The target is an Ig-like SoxY domain-containing protein from Hyphomonadaceae, possibly just one domain of it, and the binder is a 63-residue minibinder.

Target sequence: MPHDDHAPTTYRWTRRAFLASTGIVSIASALSPLASATPEDADQAIHDIFGDRPINKGKVTVTLPPIAENGNSVPVGITVDSPMTDESFVEQIVVLSPRNPIATIARFHLGPHTGRAEISTRVRMAGTQTLRVVAEMNDGTLWSGTGSTYVTLAACIIG

Starting binder: QIYVDPVDEDEIEVVLNPNKDKDKSTYVTVNGDVVSTKITDPEDGKTYILTIDENGKVTIEEV

The two are predicted to dock like this:
């Protein structure tokens, strides 16, 4: 391994974007009042990414614990019904929060060589909410699913 | 080969592909509300965990 942090490999983020070195990612919105996004902010983020394309319900399964006892690290599972072949695959999965300060939490870009249309992630949640997940298929269609969790200890959002 | 690039002031992009061409890569753009995510590199079939700490420091480990 060219850059060592014992095995496994650890990289530090850098603006030069190659191998990790010490860099500063400024998330300046952490100094703002603890404003929450709204469902409308999530709708706007979807429109900014996908335009006016219709979003169908289906194919996307979002798994959240029914109760998240610690909002600082909530496991989120996402599975999209796709064989991930050259003929049929997921191009993008977008995770949106109607309550965190920034609605677009993550965008995953996949291709048929990615293997499985399955995401395992952990996110900070500002409170009880329903996450929205939109998948863009290679045929240009959009599909969506949701998952809800009740959060007993809200995250300290750096967002 | 893993590359981390800031997209703007509140997002980072992480690319998993030794070939460095985004058109042939799996990659993720995340904001600071992502604590961690698992990413599988299609070239080697291995799964990595991307972790972002409270200061925005990114680490990547094979799981």
């Amino acid at each position: 391994m060219p850059h060592d942090d014992h095995a496994p490999t650890t990289y530090r983020w850098t603006r030069r974007a190659f191998l990790a070195s010490t860099g500063i990612v400024s998330i300046a919105s952490a100094l703002s009042p603890l404003a929450s996004a709204t469902p409308e902010d999530a709708d706007q983020a979807i429109h900014d990414i996908f335009g006016d394309r219709p979003i169908n319900k289906g194919k996307v399964t979002v798994t959240l614990p029914p109760i998240a006892e610690n909002g600082n690290s909530v496991p989120v599972g996402i599975t999209v019904d796709s064989p991930m072949t050259d003929e049929s695959f997921v191009e993008q999965i977008v995770v949106l929060s109607p309550r965190n300060p920034i609605a677009t939490i993550a965008r995953f870009h996949l291709g048929p060589h990615t293997g499985r249309a399955e995401i395992s992630t952990r996110v900070r949640m500002a409170g009880t909410q329903t996450l929205r997940v939109v998948a863009e298929m290679n045929d240009g269609t959009l599909w969506s699913g949701t998952g809800s969790t009740y959060v007993t200890l809200a995250a300290c959002i750096i967002g | 080969q893993i590359y981390v690039d800031p997209v703007d002031e509140d997002e980072i992009e992480v690319v998993l592909n030794p070939n460095k061409d985004k058109d042939k890569s799996t990659y993720v753009t995340v904001n600071g509300d992502v604590v961690s995510t698992k990413i599988t590199d299609p070239e080697d079939g291995k799964t990595y965990i991307l972790t972002i700490d409270e200061n925005g420091k990114v680490t990547i480990e094979e799981v």

The site centers on the target strands Ile105 to Leu110 and Ile119 to Val123, whose edges pair with the binder through backbone hydrogen bonds. Nearby target loops supply Asn100, His113, Thr114 and Arg124, and an arginine-rich stretch around Trp13 lies alongside.

All structures and binding outcomes here are predictions from modeled interfaces, not measurements. Each step is compared with the template, the best design up to that point. Substitutions are always in the binder.

## Step 1: positions 5, 31 and 34

Asp5 to Phe, Asn31 to Lys and Val34 to Glu are predicted to impair binding severely. In the template, loop residues Asn31 and Val34 rest against target Ile105, and Asn31 also hydrogen-bonds to the backbone of target Thr104. Asp5 has no stable contact. The variant cannot be placed reliably, perhaps because charged side chains suit an isoleucine surface poorly.

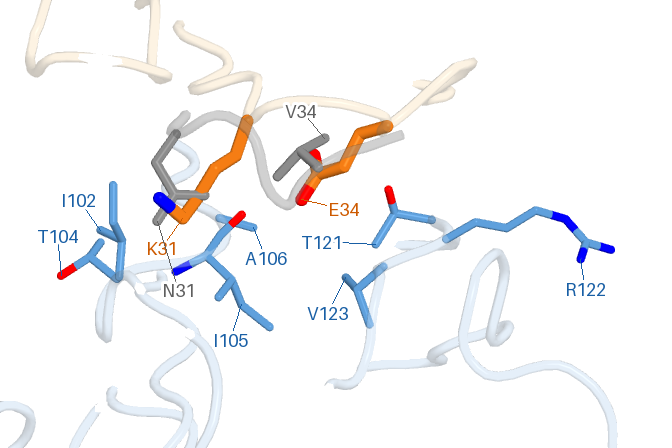
Asn31 to Lys and Val34 to Glu near target Thr104 and Ile105, with old side chains gray, new ones orange and target residues blue. Each close-up shows one of several predicted models, with close polar atoms joined by dashes; only those that persist from model to model count as bonds in the text.

## Step 2: positions 33, 36 and 60

Asp33 to Leu, Ser36 to Glu and Ile60 to Pro are predicted to weaken binding greatly. No dependable complex emerges. Leucine cannot make Asp33's side-chain hydrogen bond to target Asn100, and Ser36 lies in the strand paired with target Arg122. Position 60 is off the interface, but proline could disrupt its strand.

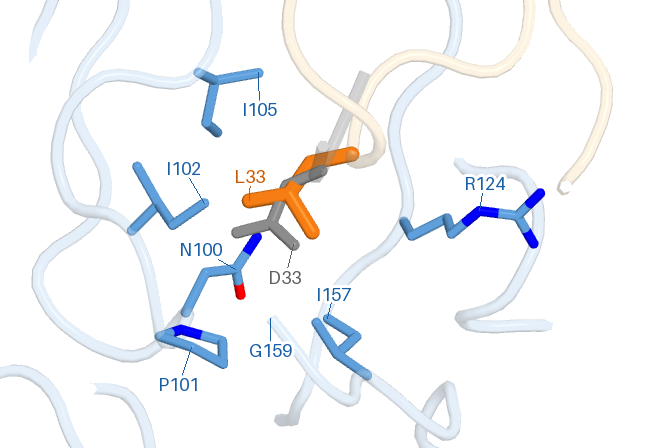
Asp33 to Leu near target Asn100 and Arg124.

## Step 3: positions 29 and 42

With Thr29 to Ile and Pro42 to Ser, binding is predicted to weaken sharply. Thr29 pairs its backbone with target Arg107, and loop residue Pro42 leans on target His113 and Thr114. The variant's placement is uncertain, and these contacts do not explain why.

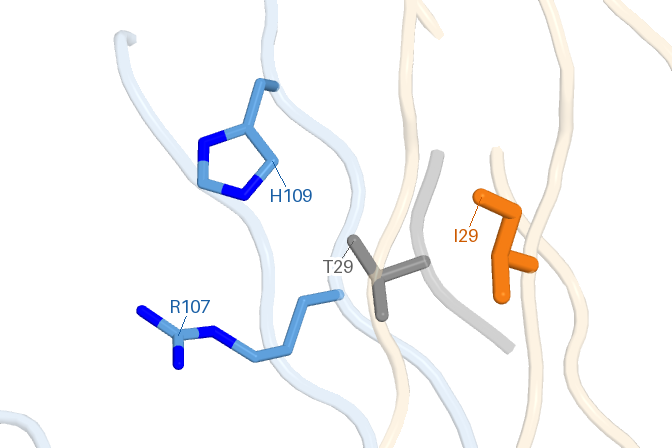
Thr29 to Ile, overlaid on the template's pose, beside target Arg107 and His109.

## Step 4: positions 19 and 42

Asn19 to Asp with Pro42 to Ser is predicted to improve binding. The binder shifts, but serine still lies against target His113 and Thr114, and loop position 19 has no lasting contact before or after. Extra negative charge might suit this arginine-rich site, though the contacts show no clear cause. Both substitutions enter the template.

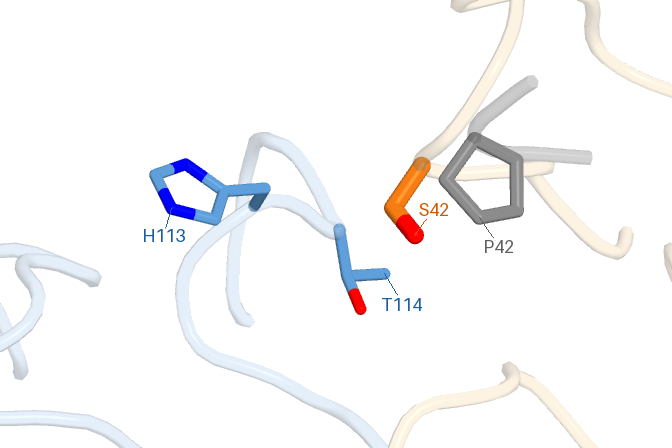
Pro42 to Ser beside target His113 and Thr114.

## Step 5: positions 31, 32 and 56

Asn31 to Val, Gly32 to Gln and Gly56 to Phe are predicted to impair binding heavily. No reliable pose results. Valine lacks the amide with which Asn31 bonds to the backbone of target Thr104, a possible weakness shared with step 1. Bulk also replaces Gly32, whose backbone bonds to target Arg124, and Gly56, which grazes target Trp13.

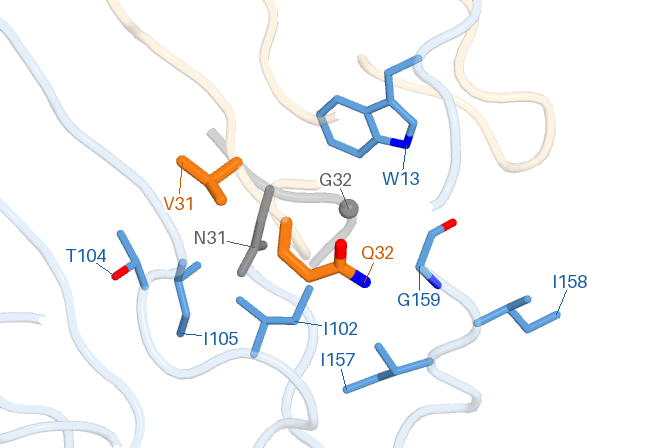
Asn31 to Val and Gly32 to Gln near target Ile102, Thr104 and Ile105.

## Step 6: positions 27, 28 and 58

Tyr27 to Phe, Val28 to Arg and Val58 to Ile are predicted to weaken binding drastically. In the template, Tyr27 hydrogen-bonds to target His109, Val28 sits against target Phe108, and Val58 meets target Trp13. The variant finds no convincing position. Losing the hydroxyl may matter, as may putting a charge against a hydrophobic ring.

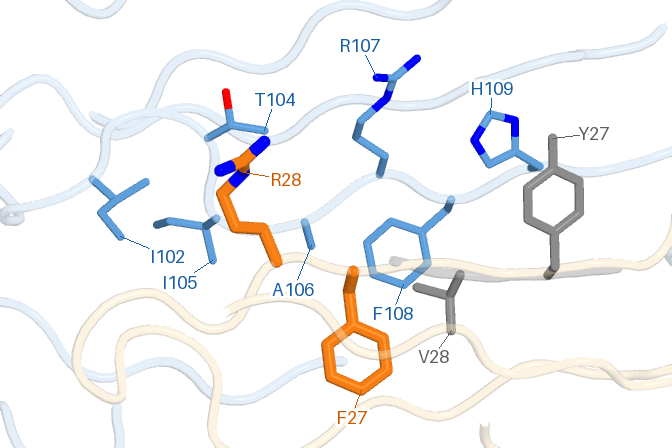
Tyr27 to Phe and Val28 to Arg, overlaid on the template's pose, near target Phe108 and His109.

## Step 7: positions 10 and 11

Binding is predicted to weaken greatly with Asp10 to Phe and Glu11 to Pro. Loop residue Asp10 touches target Ile102, while Glu11 has no consistent partner. The complex becomes uncertain, possibly because two acids are lost near a basic surface, or because proline distorts the first strand.

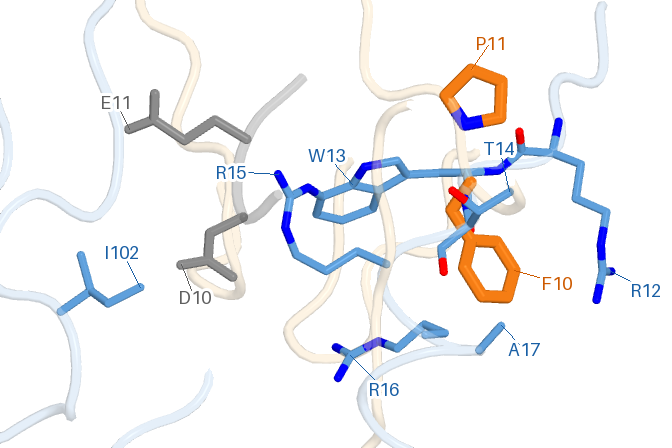
Asp10 to Phe and Glu11 to Pro, overlaid on the template's pose, near target Arg15, Arg16 and Ile102.

## Step 8: positions 9, 32 and 43

Glu9 to Phe, Gly32 to Pro and Glu43 to Lys are predicted to strengthen binding greatly. Of these loop positions, 9 newly brushes target Thr14, 32 keeps its backbone bond to target Arg124, and 43 remains without a stable contact.

The binder repositions: Asp33, Thr40 and Ser42 settle against target Asn100, Thr114 and Gly111 respectively, while Val35 leaves target Val123. Proline may stiffen the loop in a useful shape, but its effect is not isolated. All three substitutions are carried forward.

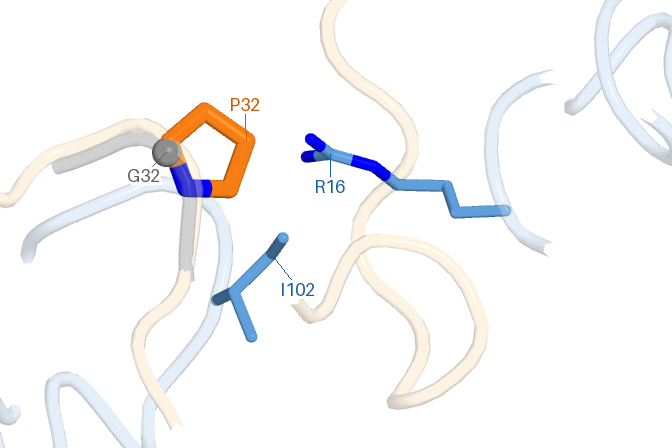
Gly32 to Pro near target Arg16 and Ile102, with the old binder overlaid on the new pose.

## Step 9: positions 11, 15 and 20

Glu11 to Ser, Val15 to Tyr and Lys20 to Asp are predicted to impair binding. Serine loses Glu11's light contact with target Thr14 and Arg16, and position 20 has no steady partner either way. Tyr15 lies against target Thr10 without Val15's backbone bond to it, so side-chain contact may be a poor trade for strand pairing.

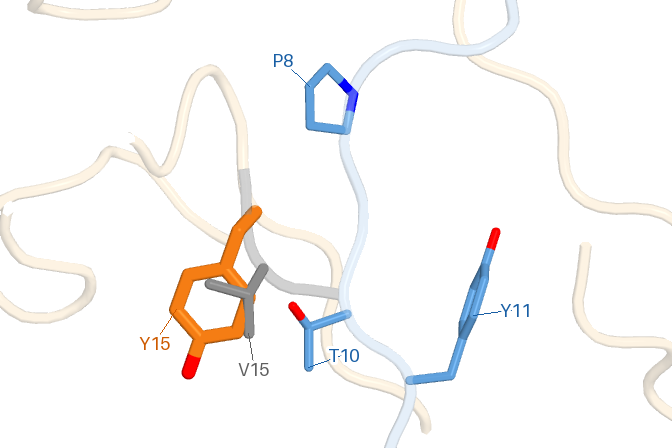
Val15 to Tyr beside target Thr10 and Tyr11.

## Step 10: positions 11 and 20

Though conservative, Glu11 to Asp and Lys20 to Arg are predicted to weaken binding sharply. The shorter acid grazes target Arg12 instead of Thr14 and Arg16, and Arg20 just reaches target His113. Binder Ser25 and Thr26 gain hydrogen bonds to that target loop, but Thr37 and Lys38 lose contacts with target Ser120. The shift may loosen the central pairing.

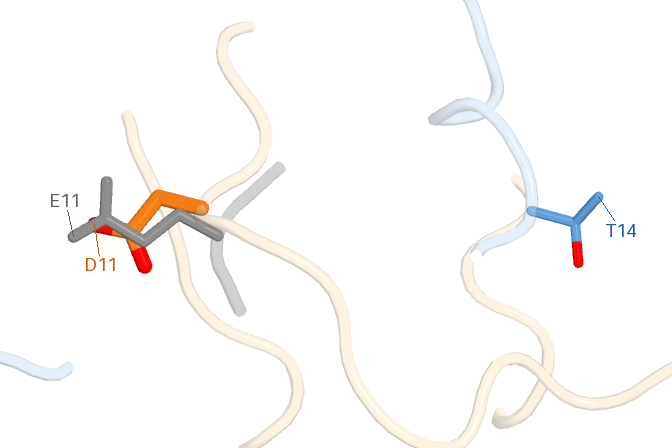
Glu11 to Asp near target Thr14.

## Step 11: positions 16, 20 and 29

Leu16 to Asn, Lys20 to Asn and Thr29 to Phe are predicted to impair binding severely. The variant has no trustworthy pose. Of the three, only Thr29 holds a stable contact in the template, pairing with target Arg107. A ring may be awkward there, or a polar residue at 16 may destabilize the binder's first strand.

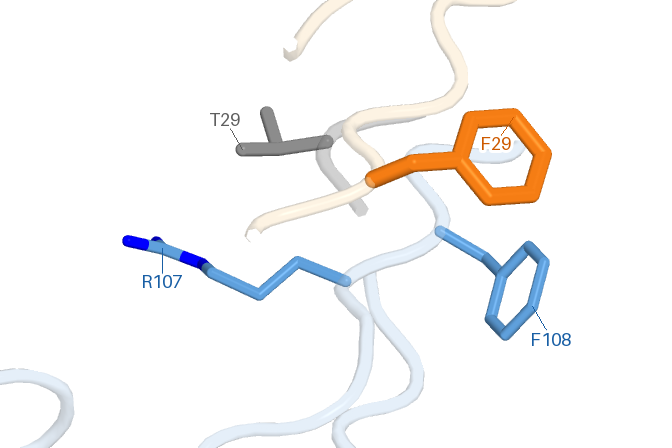
Thr29 to Phe beside target Arg107 and Phe108.

## Step 12: positions 16, 32 and 36

Leu16 to Ile, Pro32 to Asn and Ser36 to Asp are predicted to weaken binding greatly. Ile16 now skims target Thr10 and Tyr11, Asn32 keeps the backbone bond to target Arg124, and Asp36 adds a salt bridge to target Arg122. However, binder Thr37 loses its bond to target Ser120, and Thr40 leaves target Thr114. The new charge pair apparently cannot offset the altered fit.

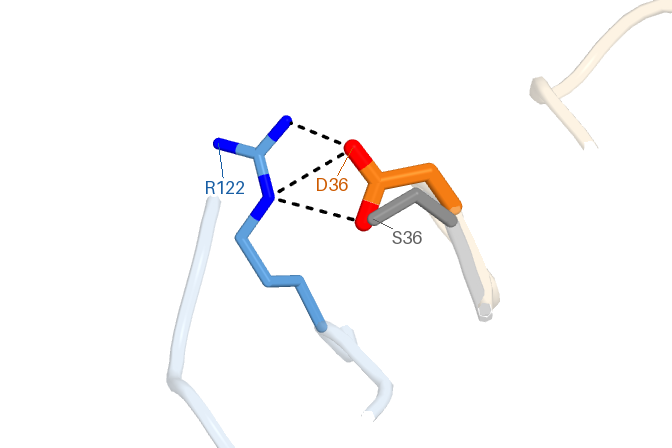
Ser36 to Asp beside target Arg122.

## Step 13: positions 14, 29 and 57

Val14 to Met, Thr29 to Tyr and Lys57 to Ala are predicted to impair binding heavily. Methionine loses Val14's contact with target Tyr11, and position 57 has no stable partner in either form. Tyr29 keeps its backbone pairing and spreads over target Arg107 and His109, while binder Tyr27 loses its side-chain bond to His109. The new ring may compete with its neighbor.

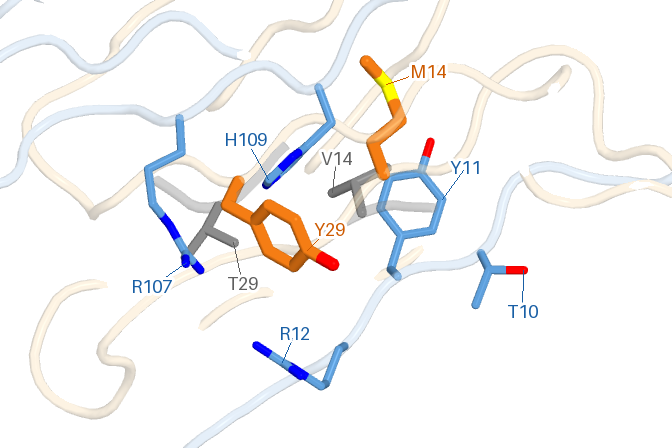
Thr29 to Tyr and Val14 to Met near target Arg107, His109 and Tyr11.

## Step 14: positions 10, 15 and 29

Asp10 to Glu, Val15 to Ile and Thr29 to Ile are predicted to improve binding. Glu10 gives up Asp10's salt bridge to target Arg16 but lies along both Arg15 and Arg16, so its longer reach may help. Ile15 loses the backbone bond to target Thr10, suggesting that this loss alone does not explain step 9.

Ile29 stays paired with target Arg107. It also appeared in step 3, so its effect seems to depend on context. The template takes all three substitutions.

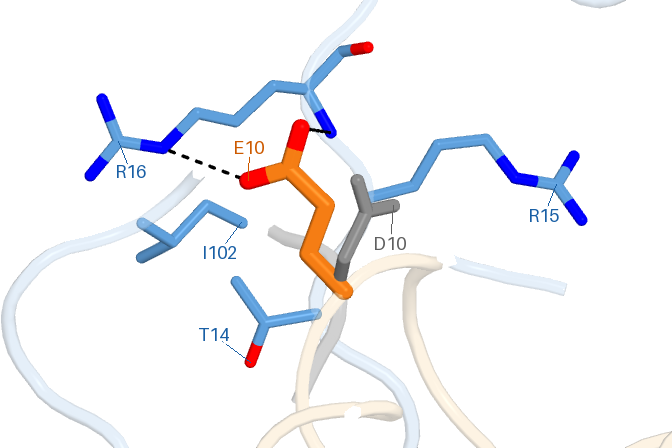
Asp10 to Glu near target Arg15 and Arg16.

## Step 15: positions 4, 36 and 54

With Val4 to Leu, Ser36 to Tyr and Glu54 to Gln, binding is predicted to weaken sharply. Leu4 newly reaches target Ile27, and position 54 still grazes target Arg124. Tyr36 keeps its backbone bonds and covers target Ser120 to Arg122, but binder Thr37, Thr40 and Ser42 lose their packing on target Thr121, Thr114 and Gly111. The larger side chain may unseat the strand.

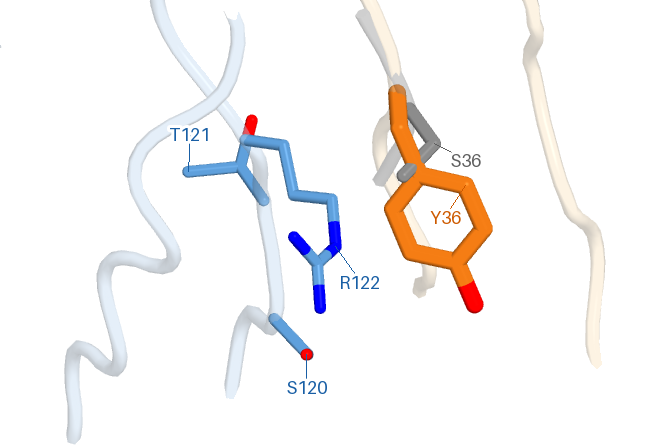
Ser36 to Tyr against target Ser120, Thr121 and Arg122.

## Step 16: positions 3, 8 and 54

Tyr3 to Phe, Asp8 to Glu and Glu54 to Arg are predicted to impair binding greatly. Positions 3 and 8 remain without stable contacts. Loop residue Arg54 reaches target Ile158 and the backbone of Cys156, but it puts positive charge beside target Arg124, where an acid used to be. Repulsion is a plausible cause, and binder Thr40 and Ser42 again lose their packing on target Thr114 and Gly111.

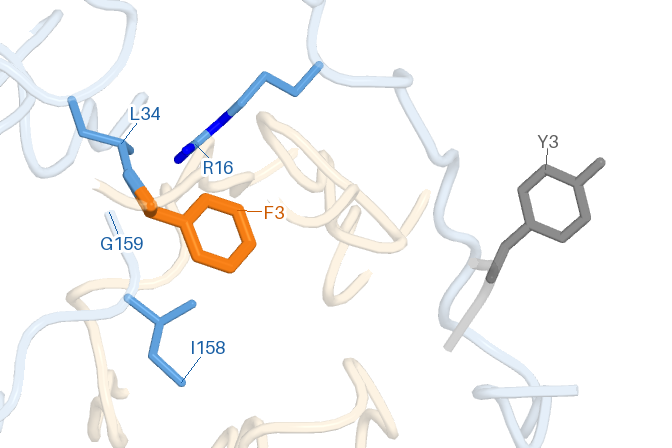
Tyr3 to Phe near target Arg16, Leu34 and Ile158, with the old binder overlaid on the new pose.

## What the target wants

The best design comes from step 14. It has a confidently modeled interface and is predicted to bind far more strongly than the start. It carries Phe9, Glu10, Ile15, Asp19, Ile29, Pro32, Ser42 and Lys43.

Final binder: QIYVDPVDFEEIEVILNPDKDKDKSTYVIVNPDVVSTKITDSKDGKTYILTIDENGKVTIEEV

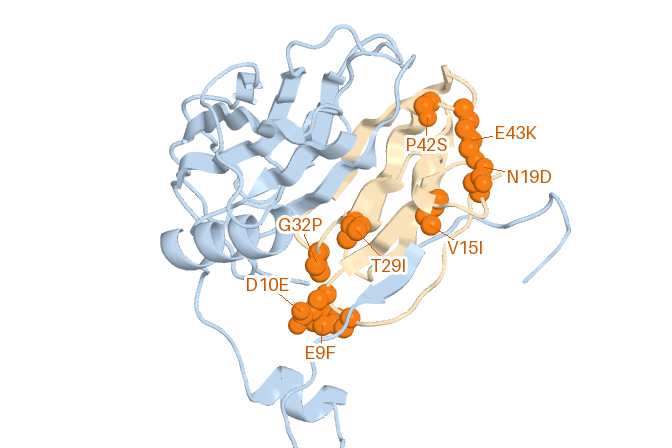
The final complex, with the target pale blue, the binder pale orange and side chains that differ from the start as orange spheres.

Because substitutions came in groups, advice on single positions is an inference. The predictions favor backbone pairing along both target strands: binder positions 27, 29 and 31 with target His109, Arg107 and Ile105, and binder positions 33 to 38 with target Arg124 to Ser120.

Compact side chains suit the center, with binder Val28 and Thr37 on target Phe108, Val34 on Ile105, and Ile39 on Leu110. Binder Tyr27, Asn31 and Asp33 supply polar groups for target His109, Thr104 and Asn100. At the edges, the predictions favor binder Phe9 and Glu10 by target Arg15 and Arg16, proline at 32, and small residues at 40 and 42 against target Thr114 and Gly111.

They argue against charge at binder positions 28 and 34, aromatic rings at 29, replacing Asn31, Ser36 or Glu11, and positive charge facing target Arg124. Above all, they favor keeping the paired strands seated over adding a new contact that displaces them.